Researcher: A lone arginine stands among the acidic and hydrophobic residues of a mostly helical site on our target, a DNA-binding HxlR family transcriptional regulator from Pseudonocardiaceae.

The target is: METCRKASEAVRFTGTPTAQVINLLSTRWGVLTLEAVLEGGARFNELQRRLAGISHKVLIDTLRSLQRDGFVRGPLTDPRLTEYLLTPVGCELIELIDEIRCWSEDRWGQLRRARDEFDRARA

The starting nanobody, numbered sequentially, is: QVQLVESGGGLVQPGGSLRLSCVDSRSLFSYLQTNWYRQAPGKERELVAALRKKNRTKYADSVKGRFTISRDNAKNTVYLQMRDLKPEDTAVYYCNLQRLLRREDDPWGQGTQVTVSS

The predicted pose of the binder on its target:
């Protein structure tokens, strides 16, 4: 009988599917780039114009990560493509992020009161 | 680039009705929340109504029961049906798509003027 080492070795926060999504959500340019691609298929230079203030290198790295993680189709996933497009899973991720936003905004008063109470007790 | 076009405003008497339209040529409202805001002279822009996924809605207290937000997917249009209009509803009305993260430089459209005169 073989050991279960393969399943155990794969479980790390930084190397799990959940960790990859959390890392994307923690970056401003990751989410903004996803949203920019949602607005319509675009070539690299068009996306850079939509994302005022992003450096060329950061956009390259962001698009590479999004293609690698399966959220965006582009030249690295299909050499015939000249534009970046969301995958079906990428569209689902957009909807999930919007639900997180809705959840957060609906509870903002409660969350602010908790933070203010904590800070007042420690001031 | 997101392209939303507001229309349907006009001059009405108190108690009247108008239906505003917000057209999204890129069909993005299926993925993002759609909002109606208004701005009266000398006041800050305020959220009036929001349409979320699964037809969930949110309204400002001042318009609850009088305004209804709805969507027609076939026409890529979100409506704001305004009934029992009051002079206090006089404002320029704007629609937008809710950004996942706030951007300070996002432009507003021209909006559509609603004037309720006594």
């Amino acid at each position: 009988m073989e050991t279960c080492r393969k399943a155990s070795e794969a479980v790390r926060f930084t190397g799990t599917p959940t960790a990859q999504v959390i890392n994307l959500l923690s970056t401003r340019w990751g989410v903004l780039t996803l949203e920019a691609v949602l607005e319509g298929g675009a070539r690299f230079n068009e996306l850079q114009r939509r994302l005022a203030g992003i450096s060329h290198k950061v956009l390259i790295d962001t698009l590479r990560s999004l293609q690698r993680d399966g959220f965006v189709r582009g030249p690295l996933t299909d050499p015939r493509l000249t534009e970046y497009l969301l995958t079906p899973v990428g569209c689902e991720l957009i909807e999930l992020i919007d639900e997180i936003r809705c959840w957060s905004e609906d509870r903002w008063g409660q969350l602010r009161r908790a933070r203010d109470e904590f800070d007042r007790a420690r001031a | 680039q997101v392209q939303l076009v507001e229309s349907g405003g006009g001059l009405v008497q108190p108690g009247g009705s108008l239906r505003l339209s917000c057209v999204d040529s890129r069909s993005l409202f299926s993925y993002l929340q759609t909002n109606w805001y208004r701005q009266a002279p000398g006041k800050e822009r305020e959220l009036v109504a929001a349409l979320r996924k699964k037809n969930r809605t949110k309204y400002a207290d001042s318009v609850k029961g009088r305004f209804t937000i709805s969507r027609d997917n076939a026409k890529n249009t979100v409506y704001l049906q305004m009934r029992d209009l009051k002079p206090e509803d006089t404002a320029v009305y704007y629609c937008n798509l809710q950004r996942l993260l706030r951007r300070e430089d996002d432009p507003w459209g021209q909006g559509t003027q609603v004037t309720v005169s006594s």

Modeller: Every structure and outcome here is a model's prediction, plausible but unverified by measurement.

Researcher: Take R26N/K53S/R103K. Binder Arg26 hydrogen-bonds to the backbone of target Glu39, binder Lys53 pairs with target Glu95, and binder Arg103 has no steady partner. What's the predicted effect on binding?

Modeller: Neutral, so the parent sequence stays; only an improvement replaces it. Asn26 loses contact and Lys103 makes none. Ser53 rests against Glu95 and hydrogen-bonds to target Glu99, perhaps offsetting the lost salt bridge.

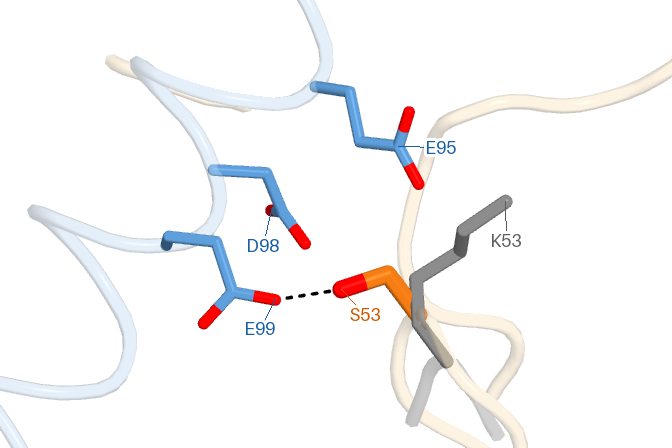
K53S, with the old side chain gray, the new orange, and target Glu95, Asp98 and Glu99 blue. In every panel, a dashed line is a polar contact in that particular model; some don't hold up in repeat predictions, and the text doesn't count them.

Researcher: Binder Tyr31 lies against target Leu38, Cys91 and Glu95, while binder Arg99 pairs with target Glu39. Is R26N/Y31Q/R99N expected to bind more firmly?

Modeller: No, far less firmly, with no reliable pose. R26N was in the neutral trial, so I suspect the loss of the aromatic ring or Arg99's charge.

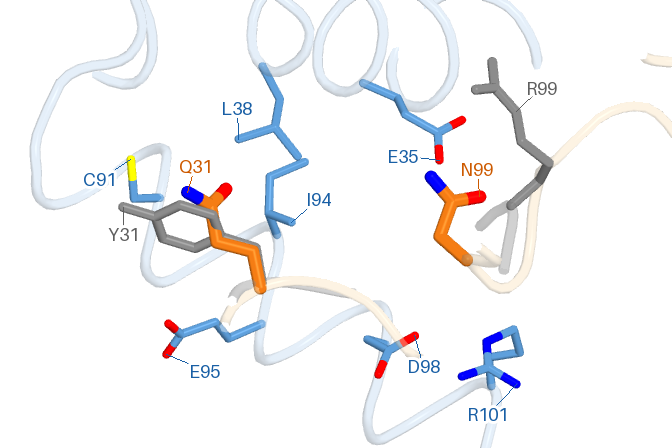
Y31Q/R99N laid onto the earlier pose, near target Glu35, Leu38, Cys91 and Glu95.

Researcher: Binder Arg56 pairs with target Glu99. In CDR3, Leu100 nestles among target Val31, Glu35, Ile94, Ile97 and Asp98, and binder Leu101 meets target Val31 and Leu32. Is R56G/L100Y/L101M favourable?

Modeller: Strongly unfavourable, by prediction. No clear binding arrangement emerges. Tyrosine may be too bulky for Leu100's niche, though the other mutations could contribute.

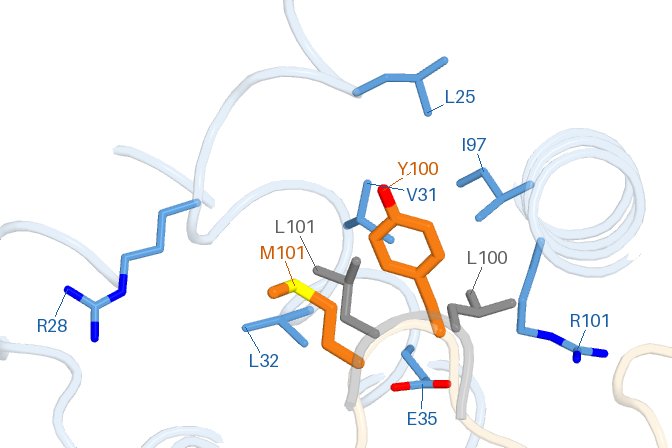
L100Y/L101M near target Val31, Leu32, Glu35 and Ile97.

Researcher: R56L/L100I/R103L alters that same salt bridge and niche, plus the unengaged Arg103. What's the effect?

Modeller: Negative, as modelled. Neither new leucine finds a steady partner. Ile100 keeps its backbone hydrogen bond to target Glu35 but loses target Val31, so branching nearer the backbone may fit poorly. Losing Arg56's charge could also matter.

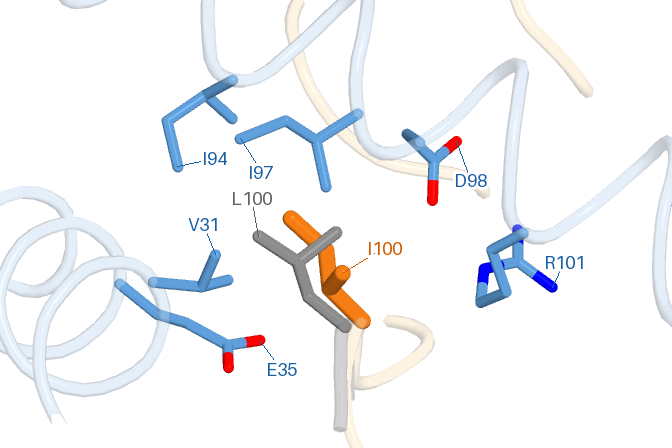
L100I among target Val31, Glu35, Ile94 and Ile97.

Researcher: Binder Arg52 touches target Cys102 and pairs with target Asp106, while binder Ser30 grazes target Glu95. Does R26S/S30A/R52G tighten predicted binding?

Modeller: No, it loosens it. Ser26 and Gly52 lose contact, Ala30 still grazes Glu95, and binder Arg56 now touches Cys102. That may not repay the lost polar bonds, and glycine may slacken CDR2.

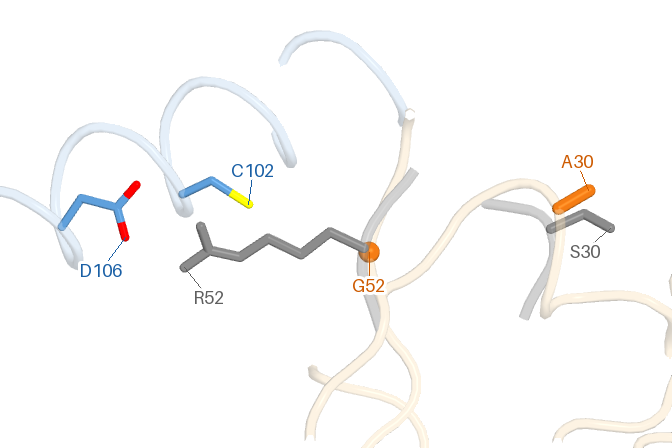
R52G/S30A with target Cys102 and Asp106.

Researcher: Binder Gln33 hydrogen-bonds to the site's arginine, target Arg101. Is Q33W/R52D/K53R, which also alters the salt bridges to target Asp106 and Glu95, favourable?

Modeller: It's predicted to be very unfavourable, without a trustworthy pose. Asp52 could repel Asp106, and tryptophan could crowd Arg101.

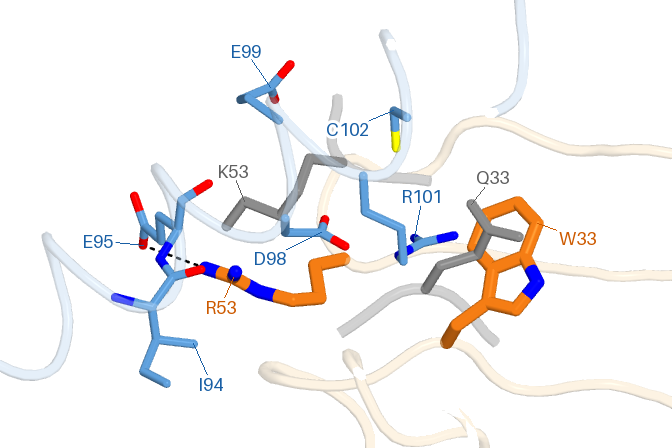
K53R/Q33W near target Glu95, Asp98, Glu99 and Arg101.

Researcher: Binder Leu28 and Leu32 both touch target Leu38, and binder Gln33 meets target Arg101. What does L28I/L32N/Q33D do to binding?

Modeller: The computed effect is negative. Asp33 forms a salt bridge with Arg101, and Asn32 hydrogen-bonds to target Asp98. But the pose shifts, Ile28 disengages, binder Lys53 loses its salt bridge, and binder Tyr31 leaves target Leu38 and Cys91. Asp33 also nears target Glu105, so repulsion and lost contacts probably outweigh the new bonds.

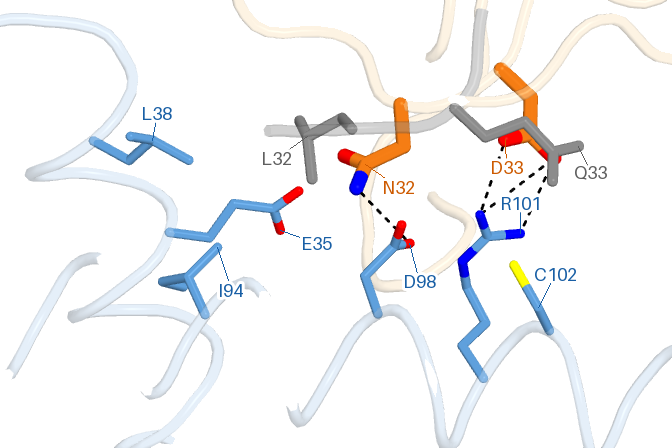
Q33D/L32N near target Leu38, Asp98 and Arg101.

Researcher: Q33D/R52K/R99Y changes the partners of target Arg101, Asp106 and Glu39. Does it hold more firmly?

Modeller: No, much less firmly in the model, and its placement is uncertain. Shorter lysine may miss Asp106, and tyrosine cannot replace Arg99's charge.

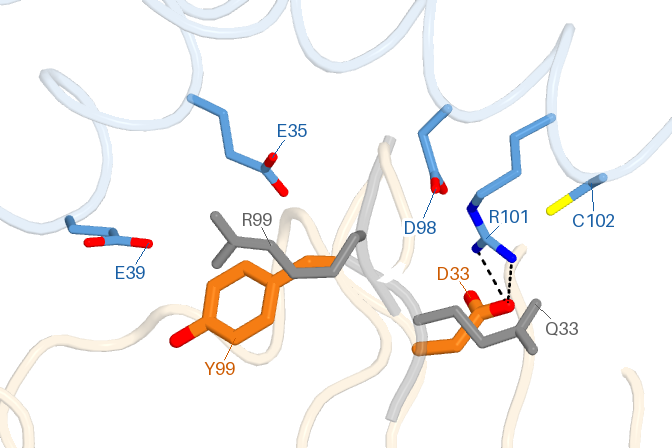
R99Y/Q33D near target Glu35, Glu39 and Arg101.

Researcher: Binder Ser27 and Phe29 have no steady partners, while Lys53 pairs with target Glu95. Is S27N/F29I/K53N favourable?

Modeller: Favourable, as predicted by the model, and it becomes the parent sequence. Asn27 and Ile29 stay unengaged, but Asn53 hydrogen-bonds to target Asp98 and Glu99, and binder Arg26 gains a salt bridge to target Glu39. A short amide may suit those two acids, though no mutation is isolated.

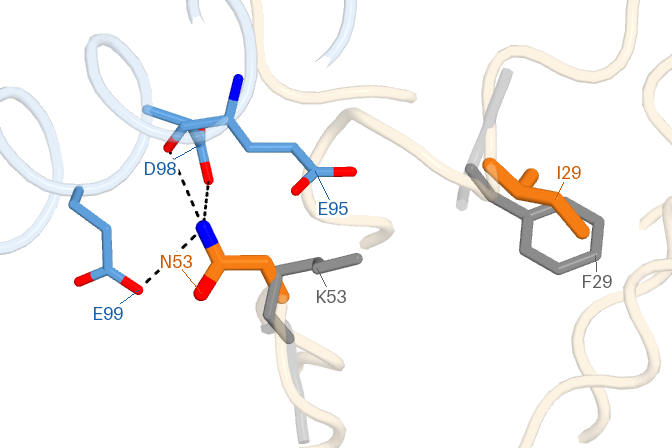
K53N/F29I with target Glu95, Asp98 and Glu99.

Researcher: N53L/Q98E/R103G replaces that asparagine, the free Arg103, and binder Gln98, which rests against target Arg101. What's the predicted effect?

Modeller: Negative. Leu53 touches target Glu95 and Asp98 without hydrogen bonds, and Gly103 stays free. Glu98 keeps Arg101 but sits near target Glu105. Lost bonds and repulsion could both contribute.

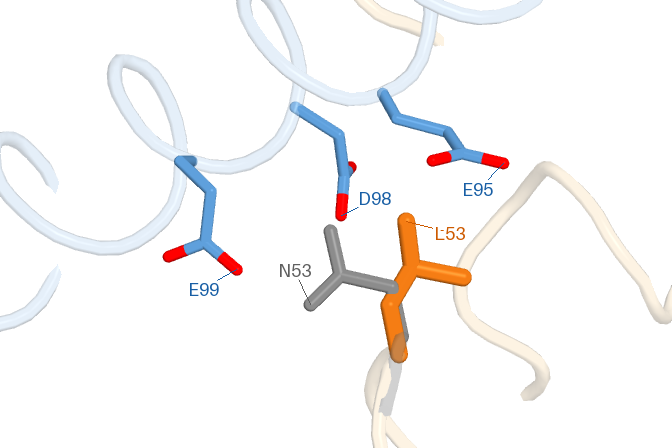
N53L beside target Glu95, Asp98 and Glu99.

Researcher: Binder Leu28 touches target Leu38 and Glu39, binder Arg99 meets target Glu35 and Glu39, and binder Leu100 occupies its niche. Does L28R/R99H/L100R bind more tightly?

Modeller: No, predicted binding is far weaker, with no dependable pose. The niche has acidic neighbours, but its hydrophobic part probably accommodates arginine poorly.

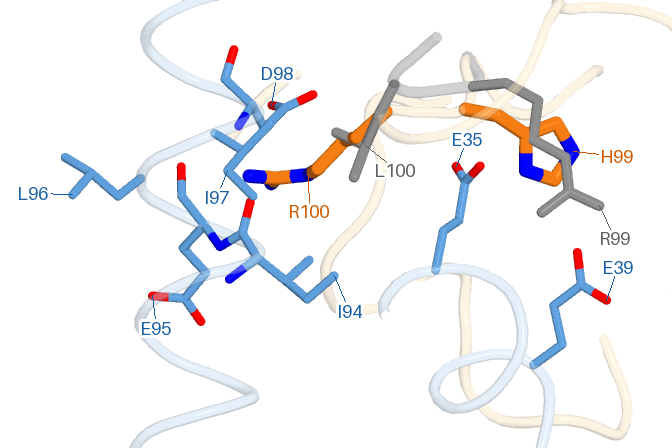
L100R/R99H laid onto the earlier pose, near target Glu35, Glu39, Ile94 and Ile97.

Researcher: R26S/L28F/R52A changes that same Leu28 and the arginines paired with target Glu39 and Asp106. Favourable or unfavourable?

Modeller: Favourable in the model, so all three carry forward. Ser26 touches Glu39, Phe28 extends its contacts to target Glu35, and binder Asn27 now hydrogen-bonds to the backbone of target Leu38 and Glu39. Ala52 disengages, and binder Asn53, Arg99 and Leu100 each lose an interaction. A closer CDR1 fit seems to outweigh those losses.

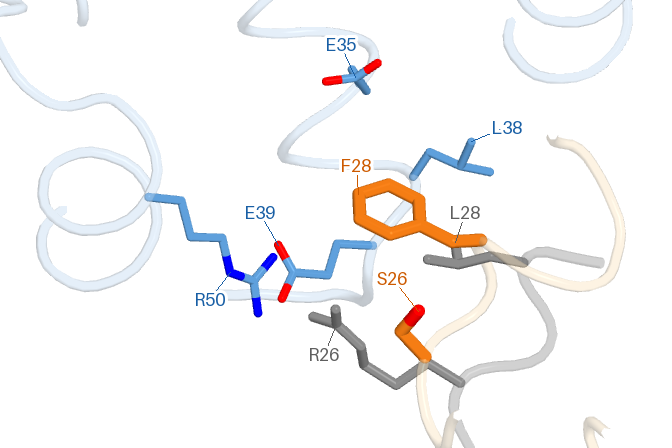
L28F/R26S near target Glu35, Leu38, Glu39 and Arg50.

Researcher: S26R/F28L/Q33P reverts those two neighbours of target Glu39 and replaces Gln33, bonded to target Arg101. What's the effect?

Modeller: Strongly negative by prediction, with no convincing arrangement. Proline cannot donate glutamine's hydrogen bond and may distort the backbone; the reversions may hurt too.

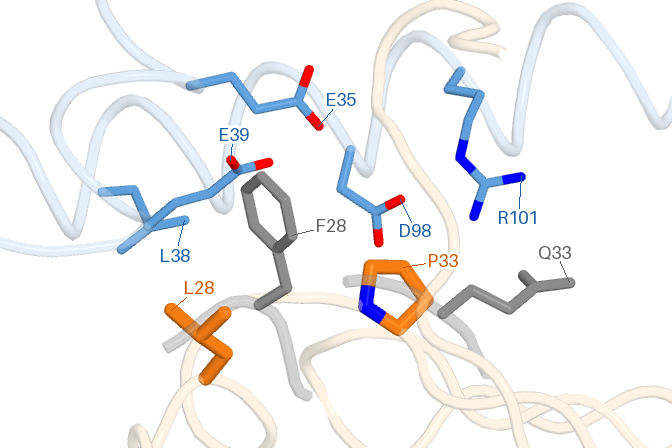
F28L/Q33P near target Glu35, Leu38, Glu39 and Arg101.

Researcher: Binder Ser26 and Asn27 hold the target's Leu38–Glu39 edge, and binder Arg103 brushes target Glu35. Is S26R/N27S/R103A expected to bind more firmly?

Modeller: No, far less firmly. Arg26 bonds to Glu39's backbone but nears the like-charged target Arg50. Ser27 and Ala103 have no steady partners, and binder Phe28 loses Glu35. Losing Asn27's hydrogen bonds is a plausible cause, even though binder Arg99 regains Glu39.

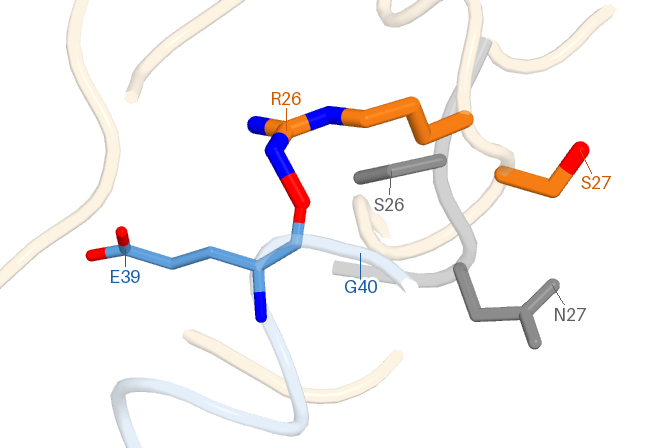
S26R/N27S near target Glu39 and Gly40, with the old binder laid onto the new pose.

Researcher: F28L/R99Q/L100I changes three residues touching target Glu35, Arg99 through a salt bridge. Is it favourable?

Modeller: Very unfavourable, as computed. Leu28 keeps only target Leu38, Gln99 merely skims the surface, and Ile100 loses target Val31 and Ile97. Binder Asn27 also leaves Leu38. Poorer packing probably outweighs a new salt bridge from binder Arg102 to target Glu39.

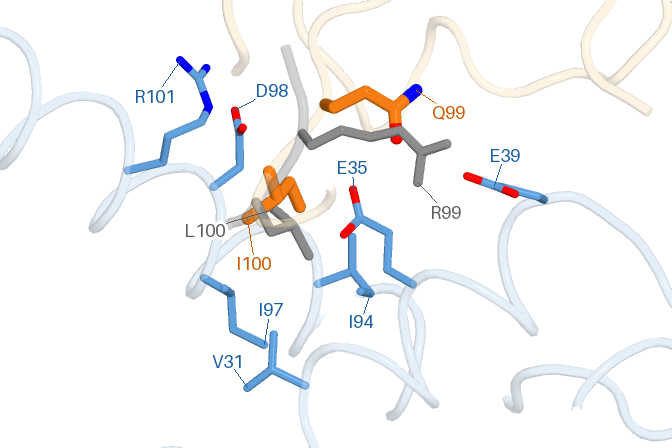
L100I/R99Q near target Val31, Glu35, Glu39 and Ile97.

Researcher: Binder Ala52 and the binder's own Asp106 have no steady partners, while Arg103 brushes target Glu35. What's the predicted effect of A52R/R103P/D106N?

Modeller: Positive, and it becomes the parent sequence. Arg52 again touches target Cys102 and pairs with target Asp106. Binder Gln1's backbone bonds to target Glu39, and binder Asn53 regains its bond to target Glu99. The restored salt bridge likely helps, though the unengaged Pro103 and Asn106 could act through loop shape or charge.

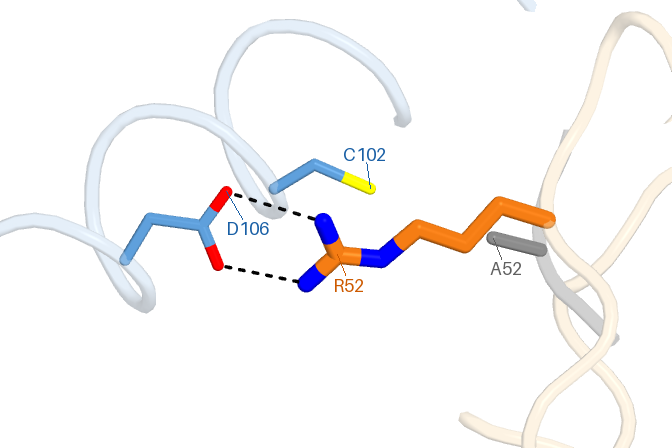
A52R with target Cys102 and Asp106.

Researcher: Which design comes out best overall?

Modeller: That last one, predicted to bind far better than the start. It carries R26S/S27N/L28F/F29I/K53N/R103P/D106N.

Its sequence is: QVQLVESGGGLVQPGGSLRLSCVDSSNFISYLQTNWYRQAPGKERELVAALRNKNRTKYADSVKGRFTISRDNAKNTVYLQMRDLKPEDTAVYYCNLQRLLRPEDNPWGQGTQVTVSS

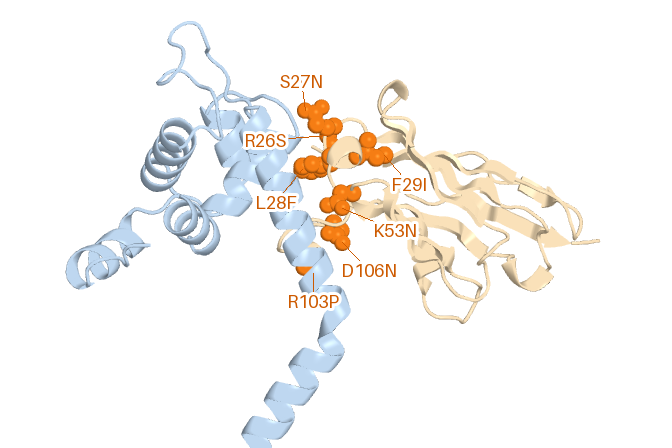
The final complex, target pale blue and binder pale orange, with side chains that differ from the start as orange spheres.

Researcher: What does this target want from a binder?

Modeller: The predictions favour hydrophobic packing ringed by polar partners, although every trial combines mutations. On the binder, that means Leu100 and Leu101 around target Val31, aromatic Phe28 and Tyr31 with Leu32 around target Leu38, and small Ser26 beside a hydrogen-bonding Asn27.

They also favour binder arginines at 52, 56 and 99, facing target Asp106, Glu99 and Glu35. Neutral amides suit binder position 53, by target Glu99, and positions 33 and 98, by target Arg101. They discourage acids at those last two, where target Glu105 lies close, proline or tryptophan at 33, and bulky, charged or beta-branched replacements for Leu100.